# Redesigning a nanobody against translation initiation factor IF-1

Our target is bacterial translation initiation factor IF-1: MRPGGSRPDRTRGERQSNEGKLEFQGLVTEALPNAMFRVTCETEKLDVLASISGRMRRFFIKILPGDRVTVEVSPYDPNRGRITYRHK

Our starting nanobody, numbered sequentially along its chain, is: QVQLQESGGGLVQAGGSLRLSCTTSGRGFPIYILSWFRQAPGEEREFVGAIKLRSGKTYYADSVKGRFTISRDNAKNTFYLQMNSLKTEDTAVYYCAANARRIGSTDPVKLYWGQGTQVTVSS

Co-folded model of the target and the binder:
Amino acid sequence: MRPGGSRPDRTRGERQSNEGKLEFQGLVTEALPNAMFRVTCETEKLDVLASISGRMRRFFIKILPGDRVTVEVSPYDPNRGRITYRHK
Amino acid sequence: QVQLQESGGGLVQAGGSLRLSCTTSGRGFPIYILSWFRQAPGEEREFVGAIKLRSGKTYYADSVKGRFTISRDNAKNTFYLQMNSLKTEDTAVYYCAANARRIGSTDPVKLYWGQGTQVTVSS
């Protein structure tokens, strides 16, 4: 059975967030148990405890310390977020 | 700590415009995100929009996109929510909120709220 994941996300895209999820760029500083990661968003001086997105997990994207990533956070608690993209 | 105060709420006819202000204060507590939320009677507080202070990038809920604009005047520590093409569904108490942390602290960033200002859109 094929998961429902053709490249459907082409249109998701790059619209402004409408759910209170904001994007930050950061550096992974630590890999933690249960596919959690510590991400430092240097420009904003935020430290985010992040999971990886379900899409990235489904595609077996590996995240390692030193990777640059995009994290989504909510203004309700920007100390926690979700990695949605690995750069480079 | 960070203190926030909204102003500019009031009664406006549908199709009209209103500008809310949020003044911020708090030496040594840089703000990272400034957000606007709203809450209608009997509903949960809902996200309206936000600005990331370092980049200036703005984000909006779909229900207000194209009608509402966030801007700032750093000389007065004031942020604005310009609301155009108002609808009766926009009636709510509007809150500004800030994610901030004391300079040099390793504590988690905290969320600080204003007291809210009422916006009522009549048909």

Every structure and outcome here is a computed prediction, untested by experiment.

## Trial 1: Y32V+S35Y

We begin in CDR1, where Tyr32 rests against target Glu44 and Lys45, and Ser35 grazes target Pro75. Predicted binding after these mutations is far worse than at the start. No reliable pose emerges, so contacts cannot tell us why.

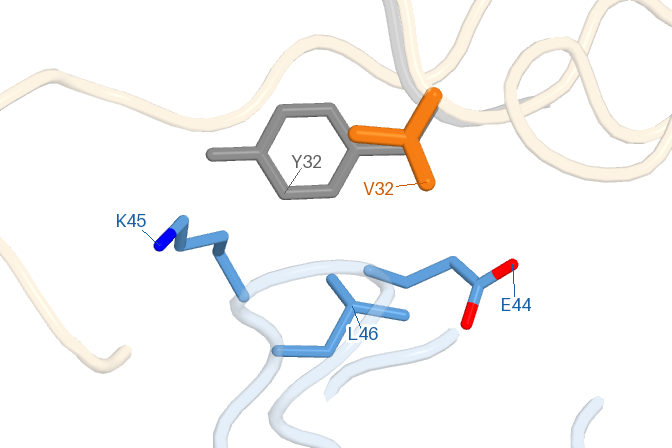
Y32V is overlaid on the earlier pose, old side chain gray and new orange, with target Glu44, Lys45 and Leu46 in blue. Dashes in these pictures mark polar contacts in a single prediction; the text goes by what most predictions agree on, which may be fewer bonds.

## Trial 2: I33T+Y59F

Binder Ile33 touches target Leu22 and Phe24; Tyr59, in CDR2, touches Leu22 and hydrogen-bonds to target Glu23's backbone. The pair strongly disfavors predicted binding. The pose is unresolved, but losing hydrophobic surface or the hydroxyl could be responsible.

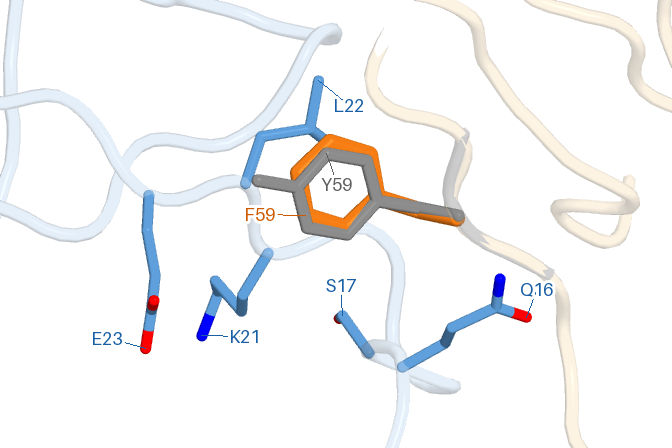
Y59F is overlaid on the earlier pose near target Leu22 and Glu23.

## Trial 3: R101W+L111V

In CDR3, Arg101 hydrogen-bonds to target Lys45's backbone, and Leu111 leans on target Tyr76. We drop this variant, which is predicted to bind far worse. Without a trustworthy pose, the cause stays open.

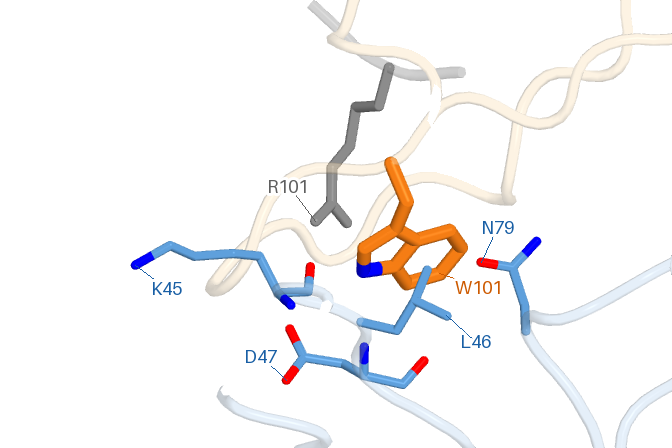
R101W is overlaid on the earlier pose near target Lys45 and Asp47.

## Trial 4: Y59F+R101F

Binder Tyr59 and Arg101 both hydrogen-bond to the target's backbone, at Glu23 and Lys45. Predicted affinity is far lower. We get no dependable structure, though neither phenylalanine side chain could supply those bonds.

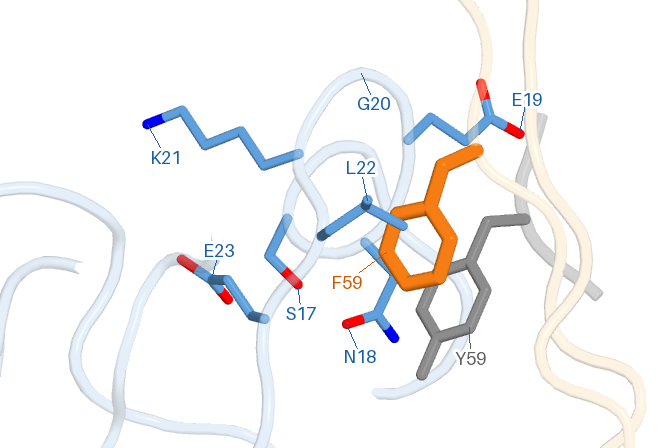
Y59F appears with target Lys21, Leu22 and Glu23.

## Trial 5: A50Y+R101Q

Ala50, in CDR2, sits against target Leu22, while binder Arg101 reaches target Lys45. Modelled binding is far worse than the current lead's. The placement is uncertain; tyrosine may crowd a spot that fits a methyl group.

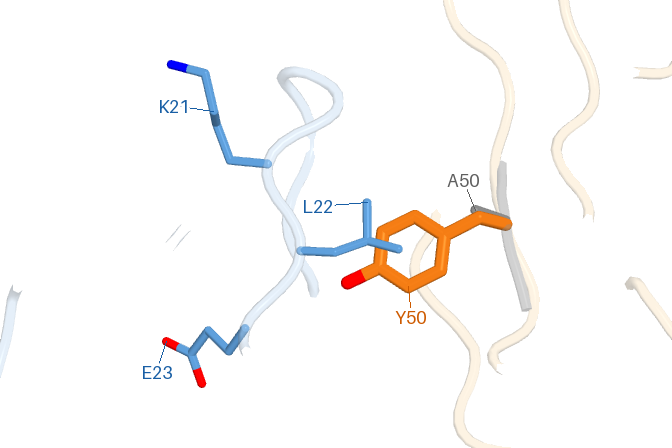
A50Y is overlaid on the earlier pose near target Lys21 and Leu22.

## Trial 6: P30L+K52F

Pro30, in CDR1, has no stable contact. Lys52, in CDR2, touches target Leu22 and Phe24 and hydrogen-bonds to Glu23's backbone. These mutations favor predicted binding, and the variant becomes the current lead.

Binder Leu30 stays unengaged, while Phe52 lies against target Leu22 and Glu44. Binder Ser55 gains a hydrogen bond to Glu44, although binder Arg101 loses its bond. A ring may cover the hydrophobic leucine better than lysine does, but neither mutation is tested alone.

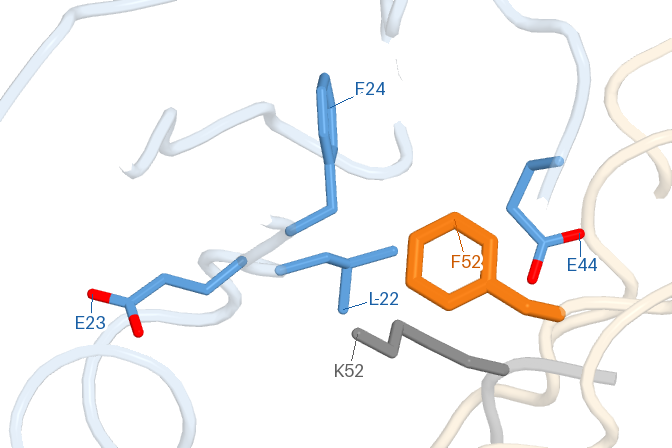
K52F appears with target Leu22, Phe24 and Glu44.

## Trial 7: F29Y+L53A

Phe29, in CDR1, has no lasting contact, and Leu53, in CDR2, only brushes target Glu44. This variant is predicted to bind better, so we keep it as the current lead. The contacts are unchanged and do not explain the gain.

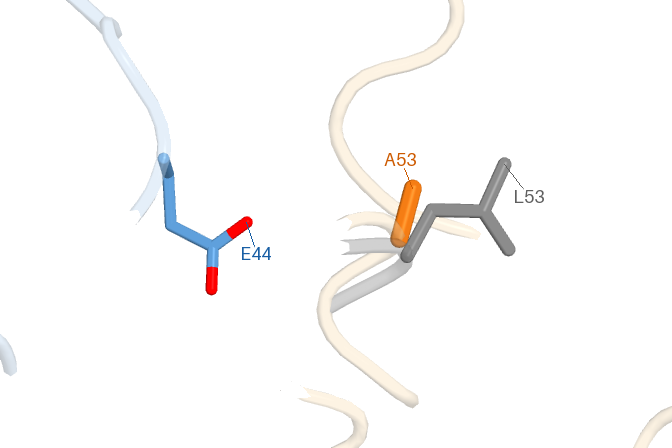
L53A appears beside target Glu44.

## Trial 8: Y32V+F52L

Binder Tyr32 now touches target Leu46, and binder Phe52 spans target Leu22 and Glu44. Predicted affinity is similar, so the current lead stays. Val32 keeps its contact, while Leu52 trades target Leu22 for Phe24. Aliphatic side chains seem adequate here, which casts suspicion on S35Y in trial 1, although the background differs.

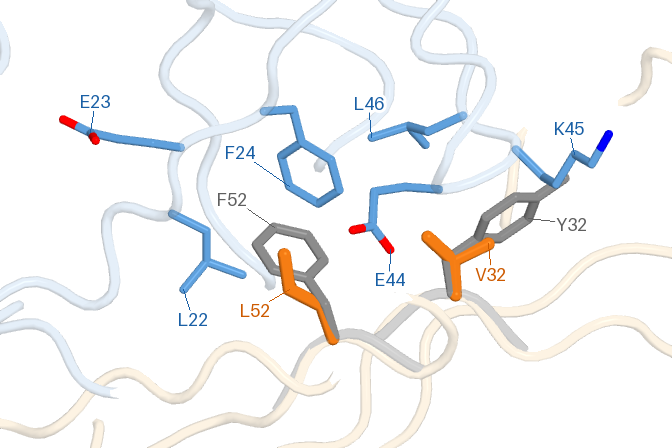
F52L and Y32V appear with target Phe24, Glu44 and Leu46, the old binder overlaid on the new pose.

## Trial 9: S35I+N99Q

Binder Ser35 skims target Pro75. Asn99, in CDR3, hydrogen-bonds to that proline's backbone and touches target Pro78. Together the mutations strongly disfavor modelled binding. Ile35 meets Pro75, but Gln99 lacks the hydrogen bond, and binder Trp113 leaves target Tyr76. Glutamine's extra carbon may misplace the amide, or isoleucine may crowd the site.

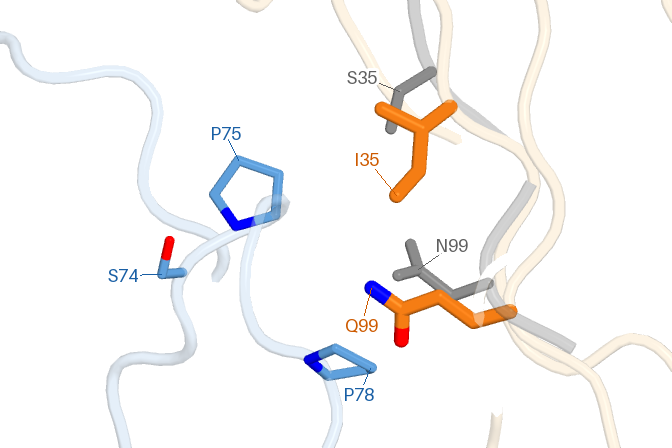
N99Q and S35I appear with target Pro75 and Pro78.

## Trial 10: Y29F+L30I

Neither Tyr29 nor Leu30 of the binder consistently reaches the target. Predicted binding is on par with the current lead, which we retain. The replacements make no steady contact either, suggesting that the hydroxyl at 29 is dispensable.

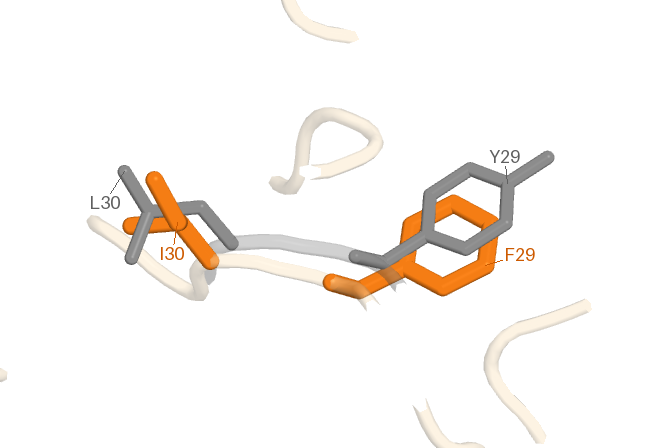
Y29F and L30I appear with no target residue close enough to draw.

## Trial 11: Y59R+V109S

Binder Tyr59 covers target Leu22 and Glu23, bonding to the latter's backbone. In CDR3, Val109's backbone bonds to target Asn79. Computed affinity is far lower. Ser109 adds a bond to Asn79, but Arg59 loses Glu23, and CDR2 loses backbone bonds to target Glu44. Tyrosine's ring and hydroxyl may help anchor that loop.

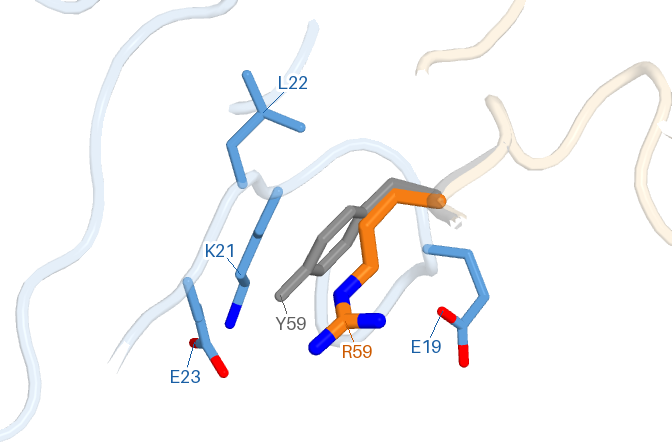
Y59R appears with target Leu22 and Glu23, the old binder overlaid on the new pose.

## Trial 12: I33F+S55R

Binder Ile33 touches target Leu22 and Pro78, while binder Ser55 holds target Glu44 through both backbone and side chain. Predicted binding is far worse, so the variant is dropped. Phe33 keeps the same partners, and Arg55 replaces the hydrogen bonds with a salt bridge. Opposite charges may not make up for serine's close fit, or the ring may be too bulky.

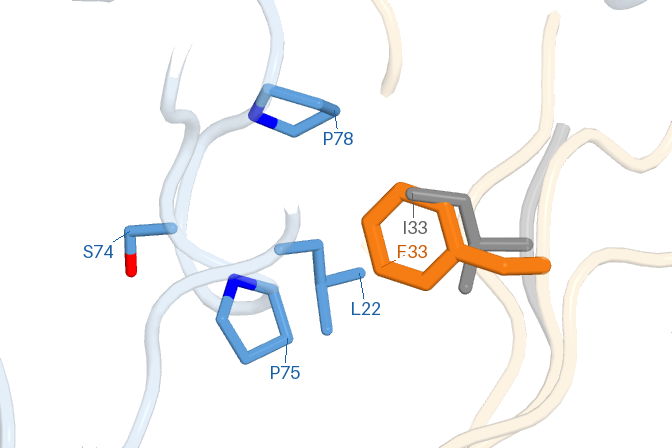
I33F appears with target Leu22 and Pro78.

## Trial 13: Y32I+R54G

Binder Tyr32 meets target Leu46. Arg54, in CDR2, lies along target Thr43, Glu44 and Lys45, hydrogen-bonding to the first two. Predicted binding is better, and this becomes the current lead.

The pose shifts, and Gly54 hardly meets the target. But binder Ile32 contacts both Lys45 and Leu46, binder Leu30 reaches Lys45, and binder Arg101 regains its bond to that lysine's backbone. Smaller side chains and a flexible glycine may let the loops settle better.

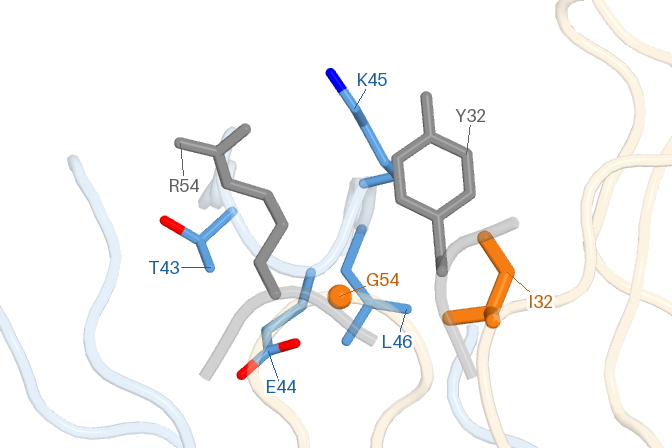
R54G and Y32I appear with target Thr43 through Leu46.

## Trial 14: A50Y+S55Y

Binder Ala50 touches target Leu22, and binder Ser55 bonds twice to target Glu44. The two tyrosines strongly disfavor predicted binding. Tyr50 bonds to target Lys21's backbone, but binder Tyr59 loses Leu22 and its bond to target Glu23. Tyr55 gives up Glu44 for target Thr43. Added bulk seems to displace more useful interactions.

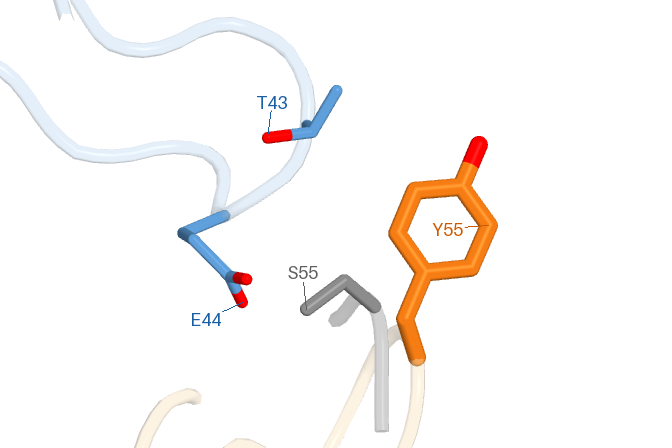
S55Y appears with target Thr43 and Glu44.

## Trial 15: S55T+L111Y

Binder Ser55 holds target Glu44, and binder Leu111 rests on target Tyr76. With far worse predicted binding, this variant is set aside. Thr55 keeps both bonds and Tyr111 adds one to target Pro75's backbone, but the pose moves and binder Ala50 leaves target Leu22. The larger side chains may push the binder out of place.

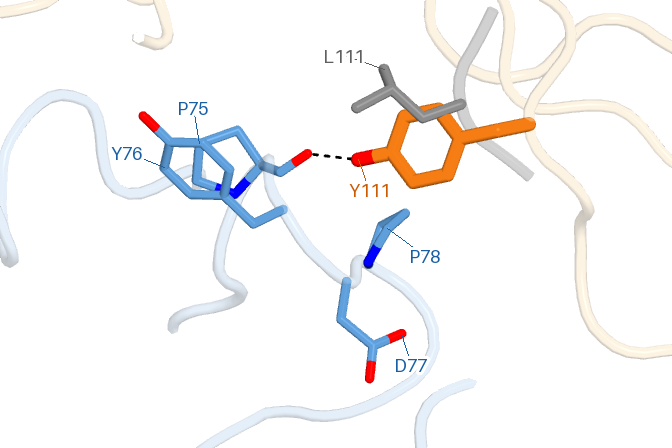
L111Y appears with target Pro75, Tyr76 and Pro78.

## Trial 16: F52L+V109A

Binder Phe52 touches target Leu22, Glu23 and Glu44; binder Val109 touches target Pro78 and bonds to Asn79. Expected affinity is similar, and the current lead stands. Leu52 finds target Phe24 and keeps Glu44. Ala109 loses Pro78 but retains the bond, which comes from its backbone, perhaps explaining the tolerance.

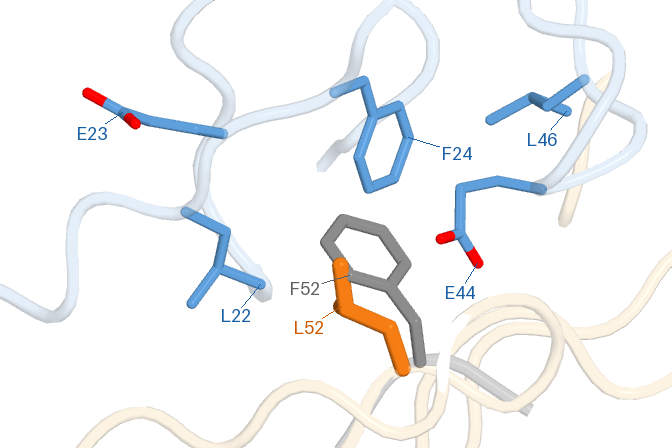
F52L appears with target Leu22, Phe24 and Glu44.

## Trial 17: G54L+S55F

Binder Gly54 grazes target Thr43 and Glu44, and neighboring Ser55 bonds to that glutamate. Predicted binding is worse than the current lead's. Both new residues bond to Glu44 through their backbones, and Phe55 touches Thr43, but serine's side-chain bond is gone. That loss plausibly contributes.

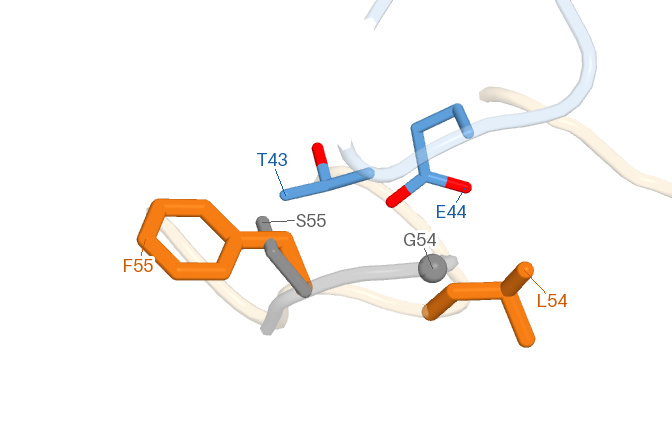
S55F and G54L appear with target Thr43 and Glu44.

## Trial 18: A50K+N99F

Binder Ala50 meets target Leu22, and binder Asn99 bonds to target Pro75 while touching Pro78. The mutations strongly disfavor computed binding. Lys50 reaches Pro75, Phe99 loses the hydrogen bond, and the pose shifts. Binder Arg101 gains a salt bridge to target Asp47, but binder Ile33, Phe37 and Phe47 each lose a contact, suggesting crowding.

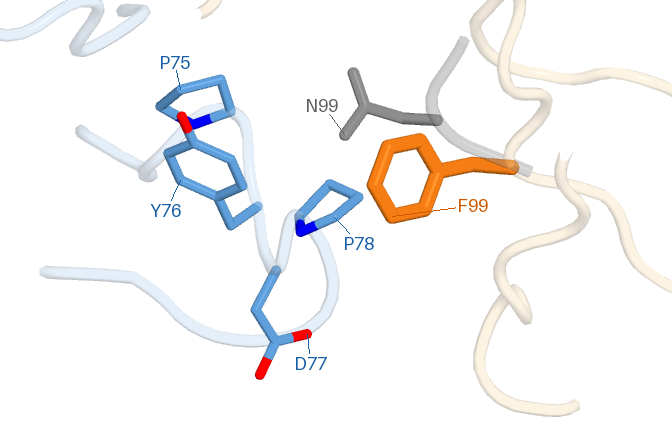
N99F appears with target Pro75 and Pro78.

## F29Y+P30L+Y32I+K52F+L53A+R54G

The best design carries the mutations from trials 6, 7 and 13, and is predicted to bind far better than the start: QVQLQESGGGLVQAGGSLRLSCTTSGRGYLIIILSWFRQAPGEEREFVGAIFAGSGKTYYADSVKGRFTISRDNAKNTFYLQMNSLKTEDTAVYYCAANARRIGSTDPVKLYWGQGTQVTVSS

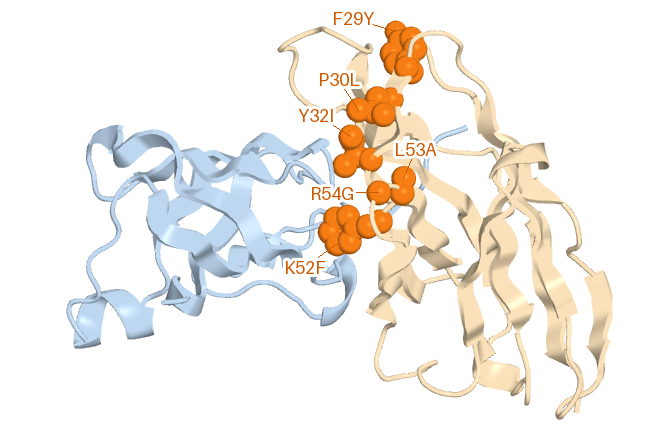
The final complex shows the target in pale blue, the binder in pale orange and the mutated side chains as orange spheres.

So what does this target want? The predictions favor hydrophobic cover around target Leu22, from binder Ile33, a small Ala50, and phenylalanine or leucine at 52. Around target Pro75 and Tyr76, they retain binder Leu111 and the framework aromatics Phe37, Phe47 and Trp113. Beside target Thr43 through Leu46, they favor binder Ile32 paired with Gly54.

They also favor well-placed hydrogen bonds: binder Ser55 to target Glu44, and binder Tyr59, Asn99 and Arg101 to the target backbone at Glu23, Pro75 and Lys45, respectively.

Because the mutations come in pairs, these preferences remain inferences. Still, the predictions argue against enlarging binder positions 33, 35, 50 and 55, or replacing those hydrogen-bonding side chains, even when a new salt bridge appears.